# Designing an antibody Fv against UPF0235 protein E3J40_04600

The target is UPF0235 protein E3J40_04600 from a Dehalococcoidia bacterium.

Target sequence: MEKEQVIVWVRVQPNASRNEVLGFKNGVLRVRIAAPPIKGKANQELIQYFSHILGIKKSTLTIAKGTTSKRKALGISGLTPDQVREQLAKLAMPKKGRPPV

Starting Fv, numbered sequentially along each chain: VH: EVQLQESGPSLVKPSQTLSLTCSVTGDSISIKHGSWIRKFPGNKLEYMGYIGVSGNTKYHPSLKSRISITRDTSKNQHYLQLSSVTTEDTATYYCANLNFNYWGEGTLVTVSA VL: DIVLTQSPATLSVTPGDSVSLSCRASQSISSYLHWYQQKSHESPRLLIKYADTRVSGIPSRFSGSGSGTDFTLSINSVETEDFGMYFCQQALSSIQTFGGGTKLEIK

Predicted starting complex, target first:
Amino acid sequence: MEKEQVIVWVRVQPNASRNEVLGFKNGVLRVRIAAPPIKGKANQELIQYFSHILGIKKSTLTIAKGTTSKRKALGISGLTPDQVREQLAKLAMPKKGRPPV
Amino acid sequence: EVQLQESGPSLVKPSQTLSLTCSVTGDSISIKHGSWIRKFPGNKLEYMGYIGVSGNTKYHPSLKSRISITRDTSKNQHYLQLSSVTTEDTATYYCANLNFNYWGEGTLVTVSA
Amino acid sequence: DIVLTQSPATLSVTPGDSVSLSCRASQSISSYLHWYQQKSHESPRLLIKYADTRVSGIPSRFSGSGSGTDFTLSINSVETEDFGMYFCQQALSSIQTFGGGTKLEIK
């Protein structure tokens, strides 16, 4: 188990039609997850989604806090804090033609 | 297991462009990102830059005007181009993944008139 | 830029000695520091990640400590295969930086 991880606070909206990063609000990354919020399914999908969009193995991702909460601490090892911040900020930017929330 | 291997010329003339290839095997996630590092005579290491999963690049400020890092995920390759080289660019060049737990073997490139 | 200063530049020891190598950061990097060994004609080998976590397969005589700006790599009872270069690397920034290295050589 890695001792130091980059921590990203996320707020998960489960039961979405697709996985999507919506943006930061008050330092918390808002994320839609295409999985129900039961028996760890949303958590498993969150880990798989971030493994894909960050290009790192699932074993380098953990839910450090908030396993049963919409607000979770996502632990990331395998990228530097600044690399994580830059990549997530890019994904969170509003796209042309999509209304902001 | 992820494996990386550098290839390219070992000798380049001043003012030319140095072009190196990093070939990646072992898993498909690793081919989406990569880093380039060089070791100068005298054992100084320099992190040259990287290409991330989305194709975004970031370069060491001292190299910004001369460096390009690109990739071809269908060939499992990352590329380094360094333009307008001088003898001060003589170094052993390494590719690595972003968290540096996998490194290539390194390739010595000499820049000589 | 975050500058890492390693000292001493060279450390001459006899096998069996215990040594400490220093890495000092120009600003706090928390525990985002890695240690590497590099022998002649080899790529760098990761020894310690996140200041104090030994990588699997690295002998227990290697240990790391520190946080913030001051970091130490300790080698308890140096063996002949330990001679070579040691580098620290900060893993906070997008463009990471390395220290100038410490050469560990036989006395």
């Amino acid at each position: 188990m890695e001792k130091e991880q980059v921590i990203v606070w996320v707020r998960v909206q489960p039961n979405a039609s697709r996985n999507e990063v919506l943006g930061f609000k008050n330092g918390v990354l808002r994320v839609r997850i295409a999985a129900p919020p039961i028996k760890g399914k949303a958590n498993q999908e969150l880990i798989q989604y971030f493994s894909h969009i960050l290009g790192i193995k699932k074993s380098t991702l953990t839910i450090a806090k908030g396993t049963t909460s919409k607000r979770k601490a996502l632990g990331i090892s395998g990228l530097t804090p600044d690399q994580v911040r830059e990549q997530l900020a890019k994904l969170a930017m509003p796209k042309k033609g999509r209304p902001p929330v | 297991e992820v494996q990386l291997q550098e290839s390219g010329p070992s000798l380049v003339k001043p003012s030319q462009t140095l072009s190196l290839t990093c070939s990646v095997t072992g898993d498909s996630i690793s081919i989406k990102h990569g880093s380039w590092i060089r070791k100068f005579p005298g054992n100084k290491l320099e992190y040259m830059g990287y290409i991330g999963v989305s194709g975004n690049t970031k370069y060491h400020p001292s190299l910004k005007s001369r460096i390009s890092i690109t990739r071809d995920t269908s060939k499992n390759q990352h590329y380094l181009q360094l333009s307008s080289v001088t003898t001060e660019d003589t170094a052993t060049y390494y590719c690595a993944n972003l968290n540096f737990n996998y490194w290539g073997e390194g390739t010595l490139v000499t820049v000589s008139a | 830029d975050i500058v890492l200063t390693q000292s001493p530049a060279t450390l001459s020891v006899t096998p069996g000695d215990s040594v400490s190598l220093s890495c000092r950061a120009s600003q706090s990097i928390s525990s985002y520091l890695h240690w590497y060994q590099q022998k002649s004609h080899e790529s760098p080998r990761l020894l310690i990640k996140y200041a104090d976590t030994r990588v699997s397969g690295i002998p227990s005589r290697f240990s790391g400590s520190g946080s913030g700006t001051d970091f130490t790599l300790s080698i308890n009872s140096v063996e002949t295969e330990d001679f070579g270069m040691y580098f620290c690397q900060q893993a906070l920034s997008s463009i990471q930086t390395f220290g100038g290295g410490t050469k560990l050589e036989i006395k």

All structures and binding outcomes here are computed rather than measured, so read them as predictions.

## Trial 1: Heavy-chain V53A

Heavy-chain V53A, in CDR-H2, scores above the starting design and becomes the running best. Valine rests against target I53 and L54, while alanine reaches only L54. Heavy-chain K32 also gains a hydrogen bond to the backbone of target H52, so the smaller side chain may let the neighboring loop settle closer.

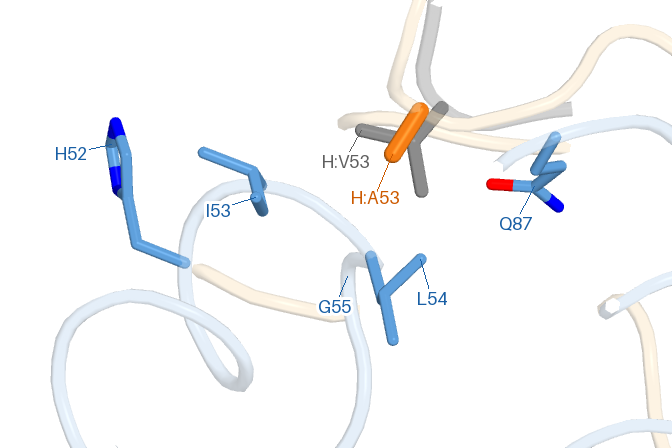
Heavy-chain V53A near target H52, I53 and L54, with the old side chain gray, the new one orange and target residues blue. Each close-up shows one of several predicted models, with close polar atoms joined by dashes; a bond that most other predictions lack is treated as absent in the text.

## Trial 2: Heavy-chain N99H

With heavy-chain N99H in CDR-H3, computed binding goes down, and N99 stays. Asparagine only grazes target G78, whereas histidine lies against it and hydrogen-bonds to its backbone. Other contacts appear too, but the backbone of light-chain L92 loses its hydrogen bond to target T80, which may outweigh the gains.

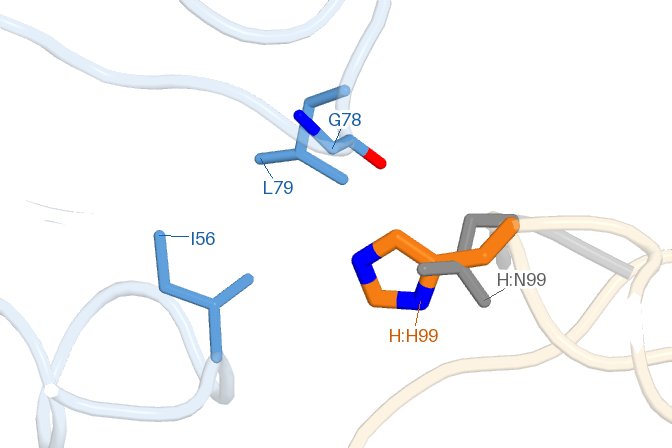
Heavy-chain N99H beside target I56, G78 and L79.

## Trial 3: Heavy-chain L98E

Heavy-chain L98E, also in CDR-H3, ranks far lower than the running best and is dropped. Leucine makes a hydrophobic contact with target L79, and the glutamate variant cannot be placed reliably. A plausible cause is the cost of burying a negative charge against that nonpolar side chain.

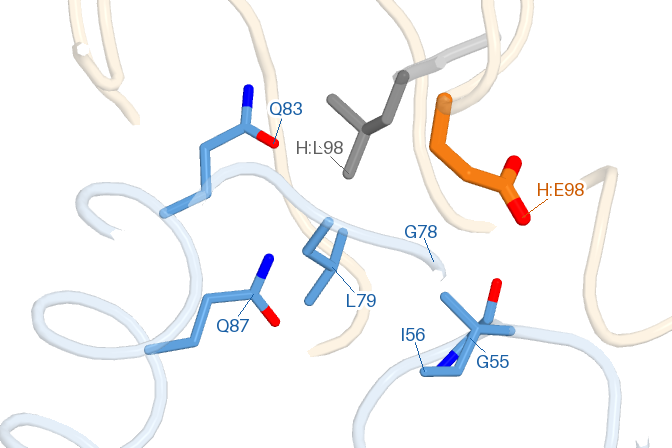
Heavy-chain L98E laid onto the earlier design's pose, near target G78, L79 and Q83.

## Trial 4: Light-chain S93L

Light-chain S93L, in CDR-L3, lowers predicted affinity and is not kept. The serine's backbone hydrogen-bonds to target T80, while the leucine variant's pose is too uncertain to read. Changing the side chain may disturb the loop shape that presents this backbone.

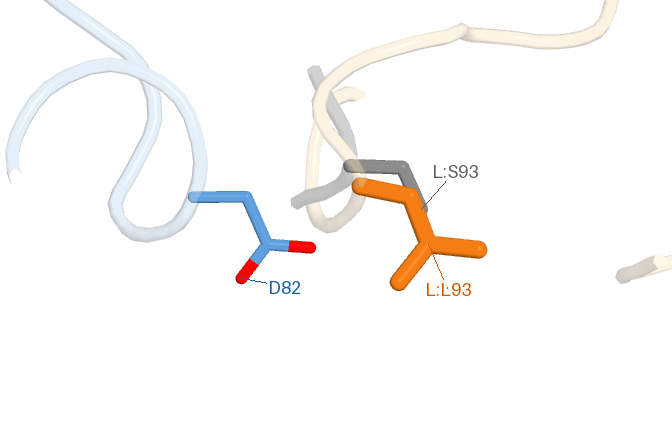
Light-chain S93L laid onto the earlier design's pose, beside target D82.

## Trial 5: Heavy-chain H33W + L98N

Heavy-chain H33W + L98N scores far above the running best, and both replacements carry forward. In CDR-H1, histidine touches only target G55, hydrogen-bonding to its backbone. Tryptophan bonds instead to the backbone of target L54 and spreads across G55, L79, Q83 and Q87. In CDR-H3, asparagine trades leucine's contact with target L79 for a hydrogen bond to Q83.

Heavy-chain I29 also reaches target K57, and heavy-chain N56 bonds to target Q87. The broad indole ring may take over covering L79 while the neutral amide serves its polar neighbor, but neither replacement can be credited alone.

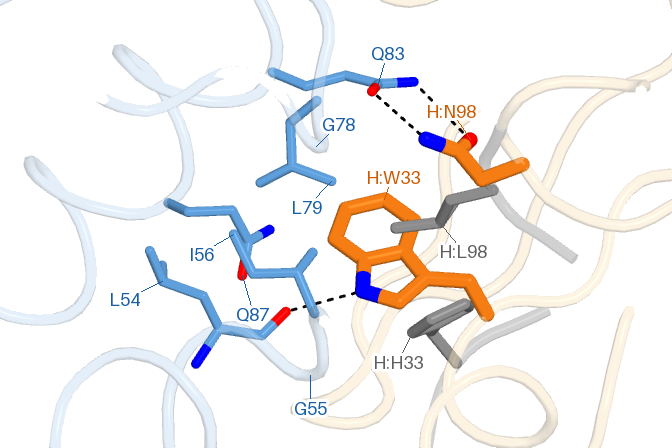
Heavy-chain H33W + L98N among target L54, G55, L79, Q83 and Q87.

## Trial 6: Heavy-chain I31G + S54K

Heavy-chain I31G + S54K ranks lower, leaving the running best unchanged. In CDR-H1, I31 has no stable target contact and glycine only brushes target H52 and G55, yet heavy-chain I29 loses its packing against target G55, I56 and K57. In CDR-H2, serine's hydrogen bond to target K90 gives way to a faint lysine contact with L91. A looser loop or a positive charge near K90 could each contribute.

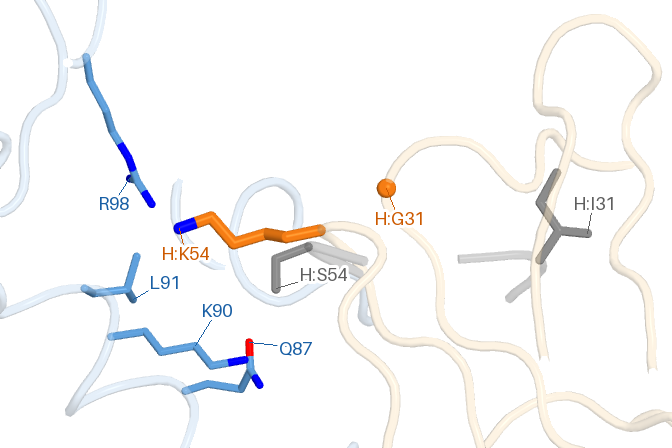
Heavy-chain I31G + S54K, with target Q87, K90, L91 and R98.

## Trial 7: Heavy-chain I31G + light-chain L92Y

Heavy-chain I31G + light-chain L92Y scores about level with the running best and is not adopted. In CDR-L3, tyrosine preserves leucine's backbone hydrogen bonds to target T80 and D82 and its contact with P81, and adds packing against D82. The glycine hardly reaches target G55, and heavy-chain I29 again loses its contacts. A gain and a loss may be canceling.

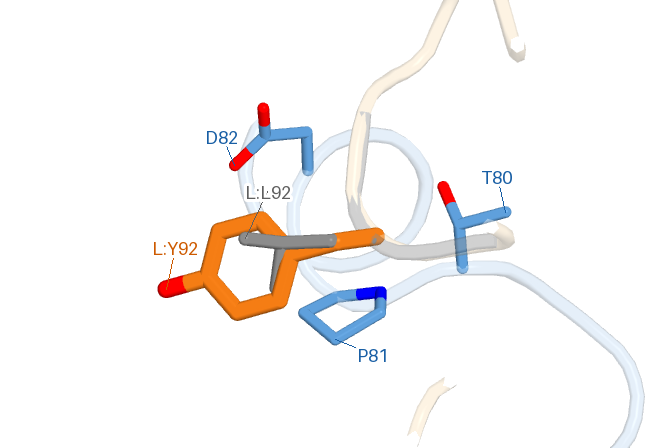
Light-chain L92Y beside target T80, P81 and D82.

## Trial 8: Heavy-chain I31G

With heavy-chain I31G alone, predicted affinity falls, so isoleucine remains. Glycine skims target H52 and G55, and heavy-chain I29 once more lets go of target G55, I56 and K57. I31 therefore seems to support the loop's shape without a lasting target contact of its own. The result also suggests that light-chain L92Y offsets this cost in trial 7.

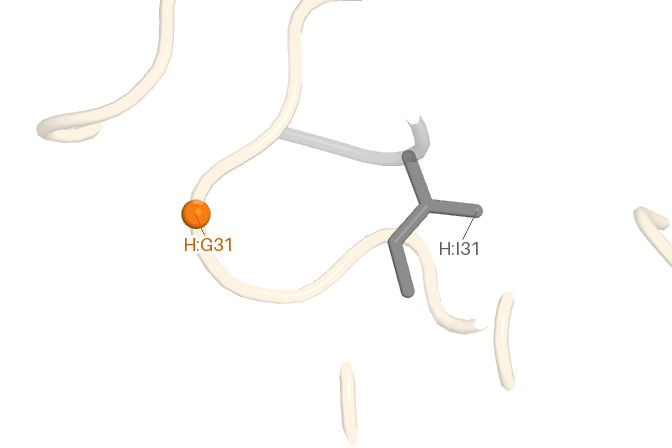
Heavy-chain I31G with the old binder laid onto the new pose and no target residue close enough to draw.

## Trial 9: Light-chain S93G

Light-chain S93G sends computed binding sharply down and is discarded. The backbone hydrogen bond to target T80 disappears, leaving a marginal contact with R85. Heavy-chain I29 also loses packing against target K57, as does light-chain D52 against target K3. Glycine could form the same backbone bond, so its flexibility may be letting CDR-L3 shift.

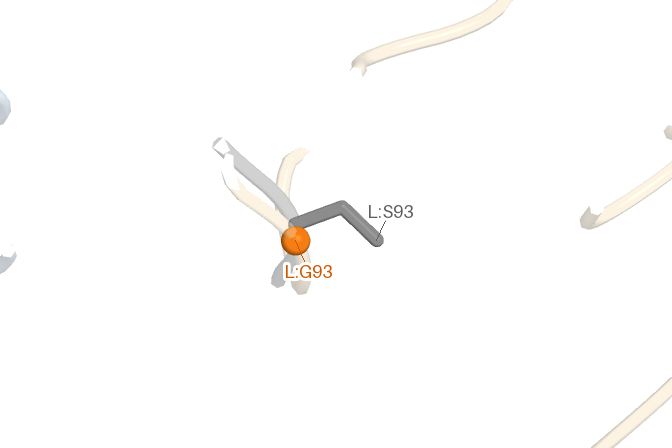
Light-chain S93G with the old binder laid onto the new pose and no target residue near enough to show.

## Trial 10: Light-chain S31W

Light-chain S31W, in CDR-L1, scores below the running best and is set aside. Serine touches and hydrogen-bonds to target E4, whereas tryptophan leans on K3. Light-chain K49 switches its salt bridge from target E2 to E4, and light-chain Y32 and D52 lose packing against target E4 and K3, respectively. The bulky ring appears to unsettle this charged patch, and a new bond from heavy-chain N98 to the backbone of target G78 does not compensate.

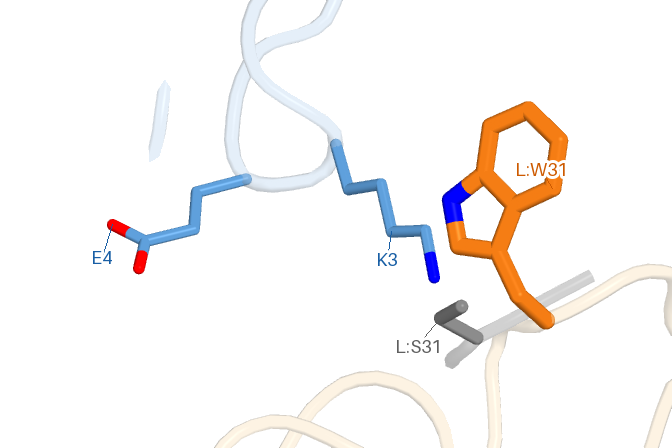
Light-chain S31W next to target K3 and E4.

## Trial 11: Heavy-chain W33Y

With heavy-chain W33Y, predicted affinity falls steeply, and tryptophan stays. The indole bonds to the backbone of target L54 while spanning G55, L79, Q83 and Q87, and the tyrosine variant yields no dependable pose. An aromatic ring alone seems insufficient, perhaps because tyrosine is narrower and holds its hydrogen-bond donor elsewhere.

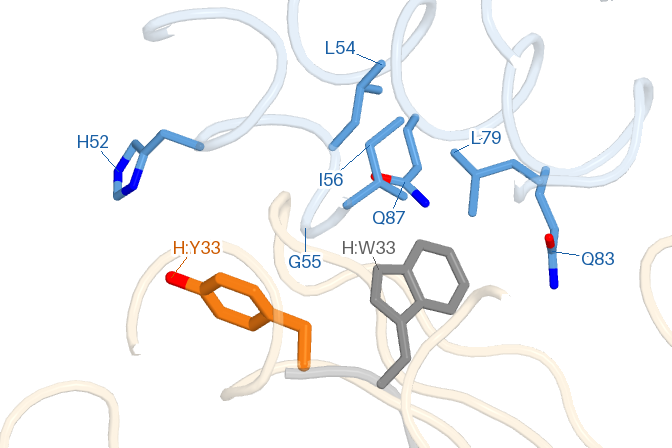
Heavy-chain W33Y among target L54, G55, L79, Q83 and Q87.

## Trial 12: Heavy-chain G52D

Heavy-chain G52D, in CDR-H2, ranks higher and joins the running best. Glycine makes no consistent contact, while aspartate sits against target Q87 and hydrogen-bonds to it, as heavy-chain N56 gives up its own bond there. A carboxylate is a good acceptor for a glutamine amide, which may explain the gain. Heavy-chain N98 and light-chain S94 also pick up bonds to the backbones of target G78 and Q83, respectively.

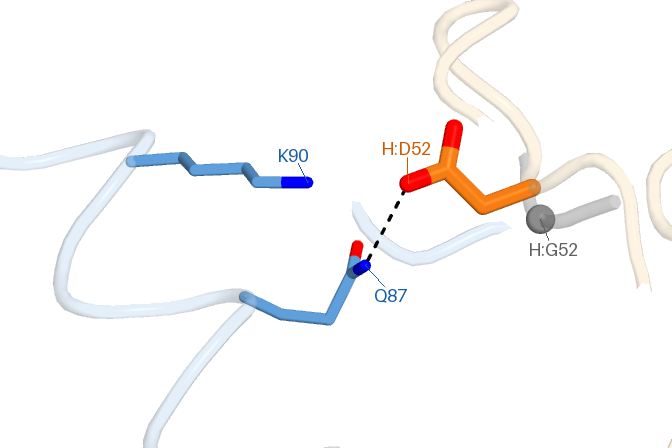
Heavy-chain G52D beside target Q87 and K90.

## Trial 13: Heavy-chain D27L

After heavy-chain D27L in CDR-H1, computed binding goes down, so D27 is retained. Aspartate forms a salt bridge with target K57, and leucine finds no lasting partner. The missing charge pair is the likely cause, although light-chain D52 also loses packing against target K3.

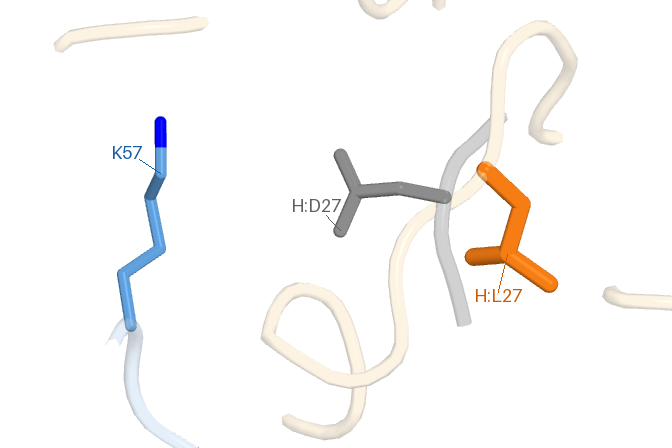
Heavy-chain D27L near target K57.

## Trial 14: Light-chain S93I

Light-chain S93I scores far below the running best and is dropped. Isoleucine presses against target D82 but lacks serine's backbone bond to T80, and light-chain D52 loses packing against target K3. Leucine, glycine and isoleucine all rank lower here, suggesting that the loop needs a small polar side chain to hold its shape.

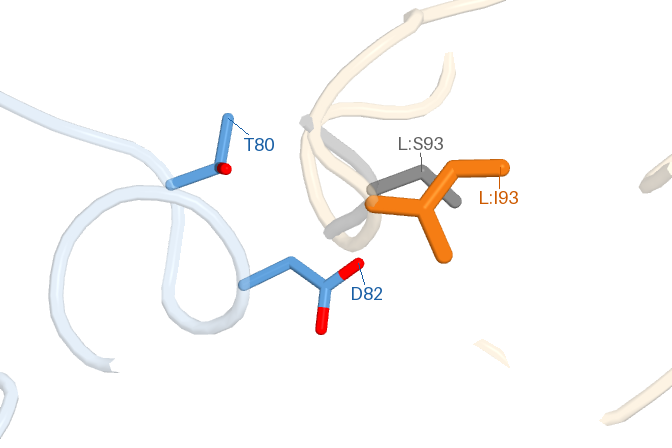
Light-chain S93I beside target T80 and D82.

## Trial 15: Heavy-chain N56E

Heavy-chain N56E, in CDR-H2, leaves predicted affinity about the same and is not carried forward. Asparagine scarcely meets target K90, while glutamate lies along it and forms a salt bridge. Heavy-chain S54 also bonds to K90, but heavy-chain D52 loses packing against target Q87. That loss, or the cost of stripping water from the charges, may absorb the benefit.

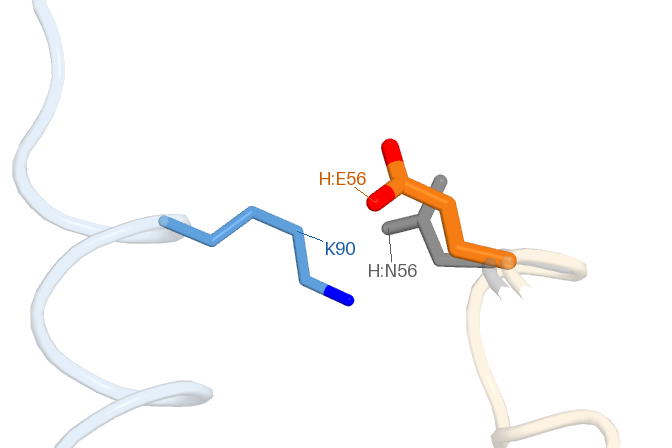
Heavy-chain N56E next to target K90.

## Trial 16: Heavy-chain D52G + light-chain D52S

Heavy-chain D52G + light-chain D52S ranks lower, and both aspartates stay. The glycine gives up the hydrogen bond and packing with target Q87, and the serine, in CDR-L2, gives up the salt bridge and packing with target K3. Light-chain Y32 also loses contact with target E4, and light-chain S94 its bond to the backbone of target Q83. Reversing trial 12 could explain the drop by itself, so the share of light-chain D52S is unknown.

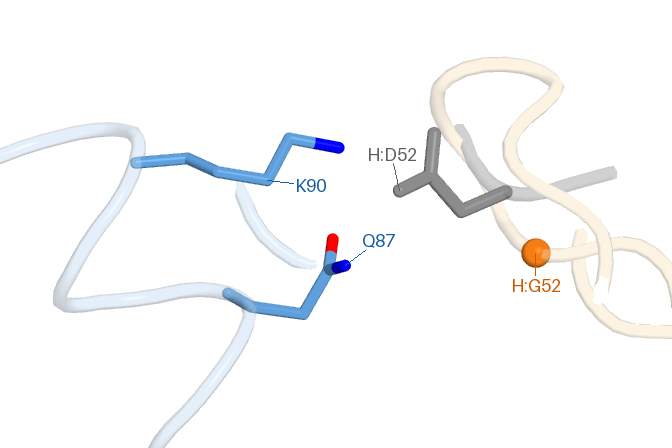
Heavy-chain D52G near target Q87 and K90.

## The overall best design

The design from trial 12, carrying heavy-chain H33W + G52D + V53A + L98N, is the overall best. It ranks far higher than the start, and its interface is predicted with confidence.

Final sequence: VH: EVQLQESGPSLVKPSQTLSLTCSVTGDSISIKWGSWIRKFPGNKLEYMGYIDASGNTKYHPSLKSRISITRDTSKNQHYLQLSSVTTEDTATYYCANNNFNYWGEGTLVTVSA VL: DIVLTQSPATLSVTPGDSVSLSCRASQSISSYLHWYQQKSHESPRLLIKYADTRVSGIPSRFSGSGSGTDFTLSINSVETEDFGMYFCQQALSSIQTFGGGTKLEIK

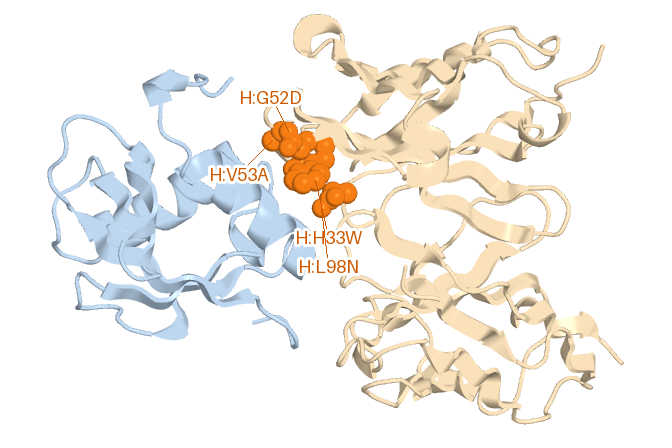
The whole final complex, with the target pale blue, the binder pale orange and side chains that differ from the start as orange spheres.

## What this target wants from a binder

On the heavy chain, the predictions favor tryptophan at 33, covering target G55, L79, Q83 and Q87, together with a neutral asparagine at 98 near target G78. They also favor aspartate at 52 for target Q87, a small alanine at 53, and isoleucine at 31, apparently to keep I29 in place.

On the light chain, they favor a CDR-L3 whose backbone at 92 to 94 bonds to target T80, D82 and Q83, with serine at 93. Tyrosine appears tolerated at 92, and serine at 31 suits target E4.

Modeled salt bridges pair heavy-chain D27 and K58 with target K57 and E86, and light-chain K49 and D52 with target E2 and K3. Only D27 is tested alone, and the predictions favor keeping it.

The predictions argue against glycine at heavy-chain 31, tyrosine at 33, glutamate at 98 and histidine at 99. They also disfavor glycine or a bulky aliphatic residue at light-chain 93, and tryptophan at light-chain 31.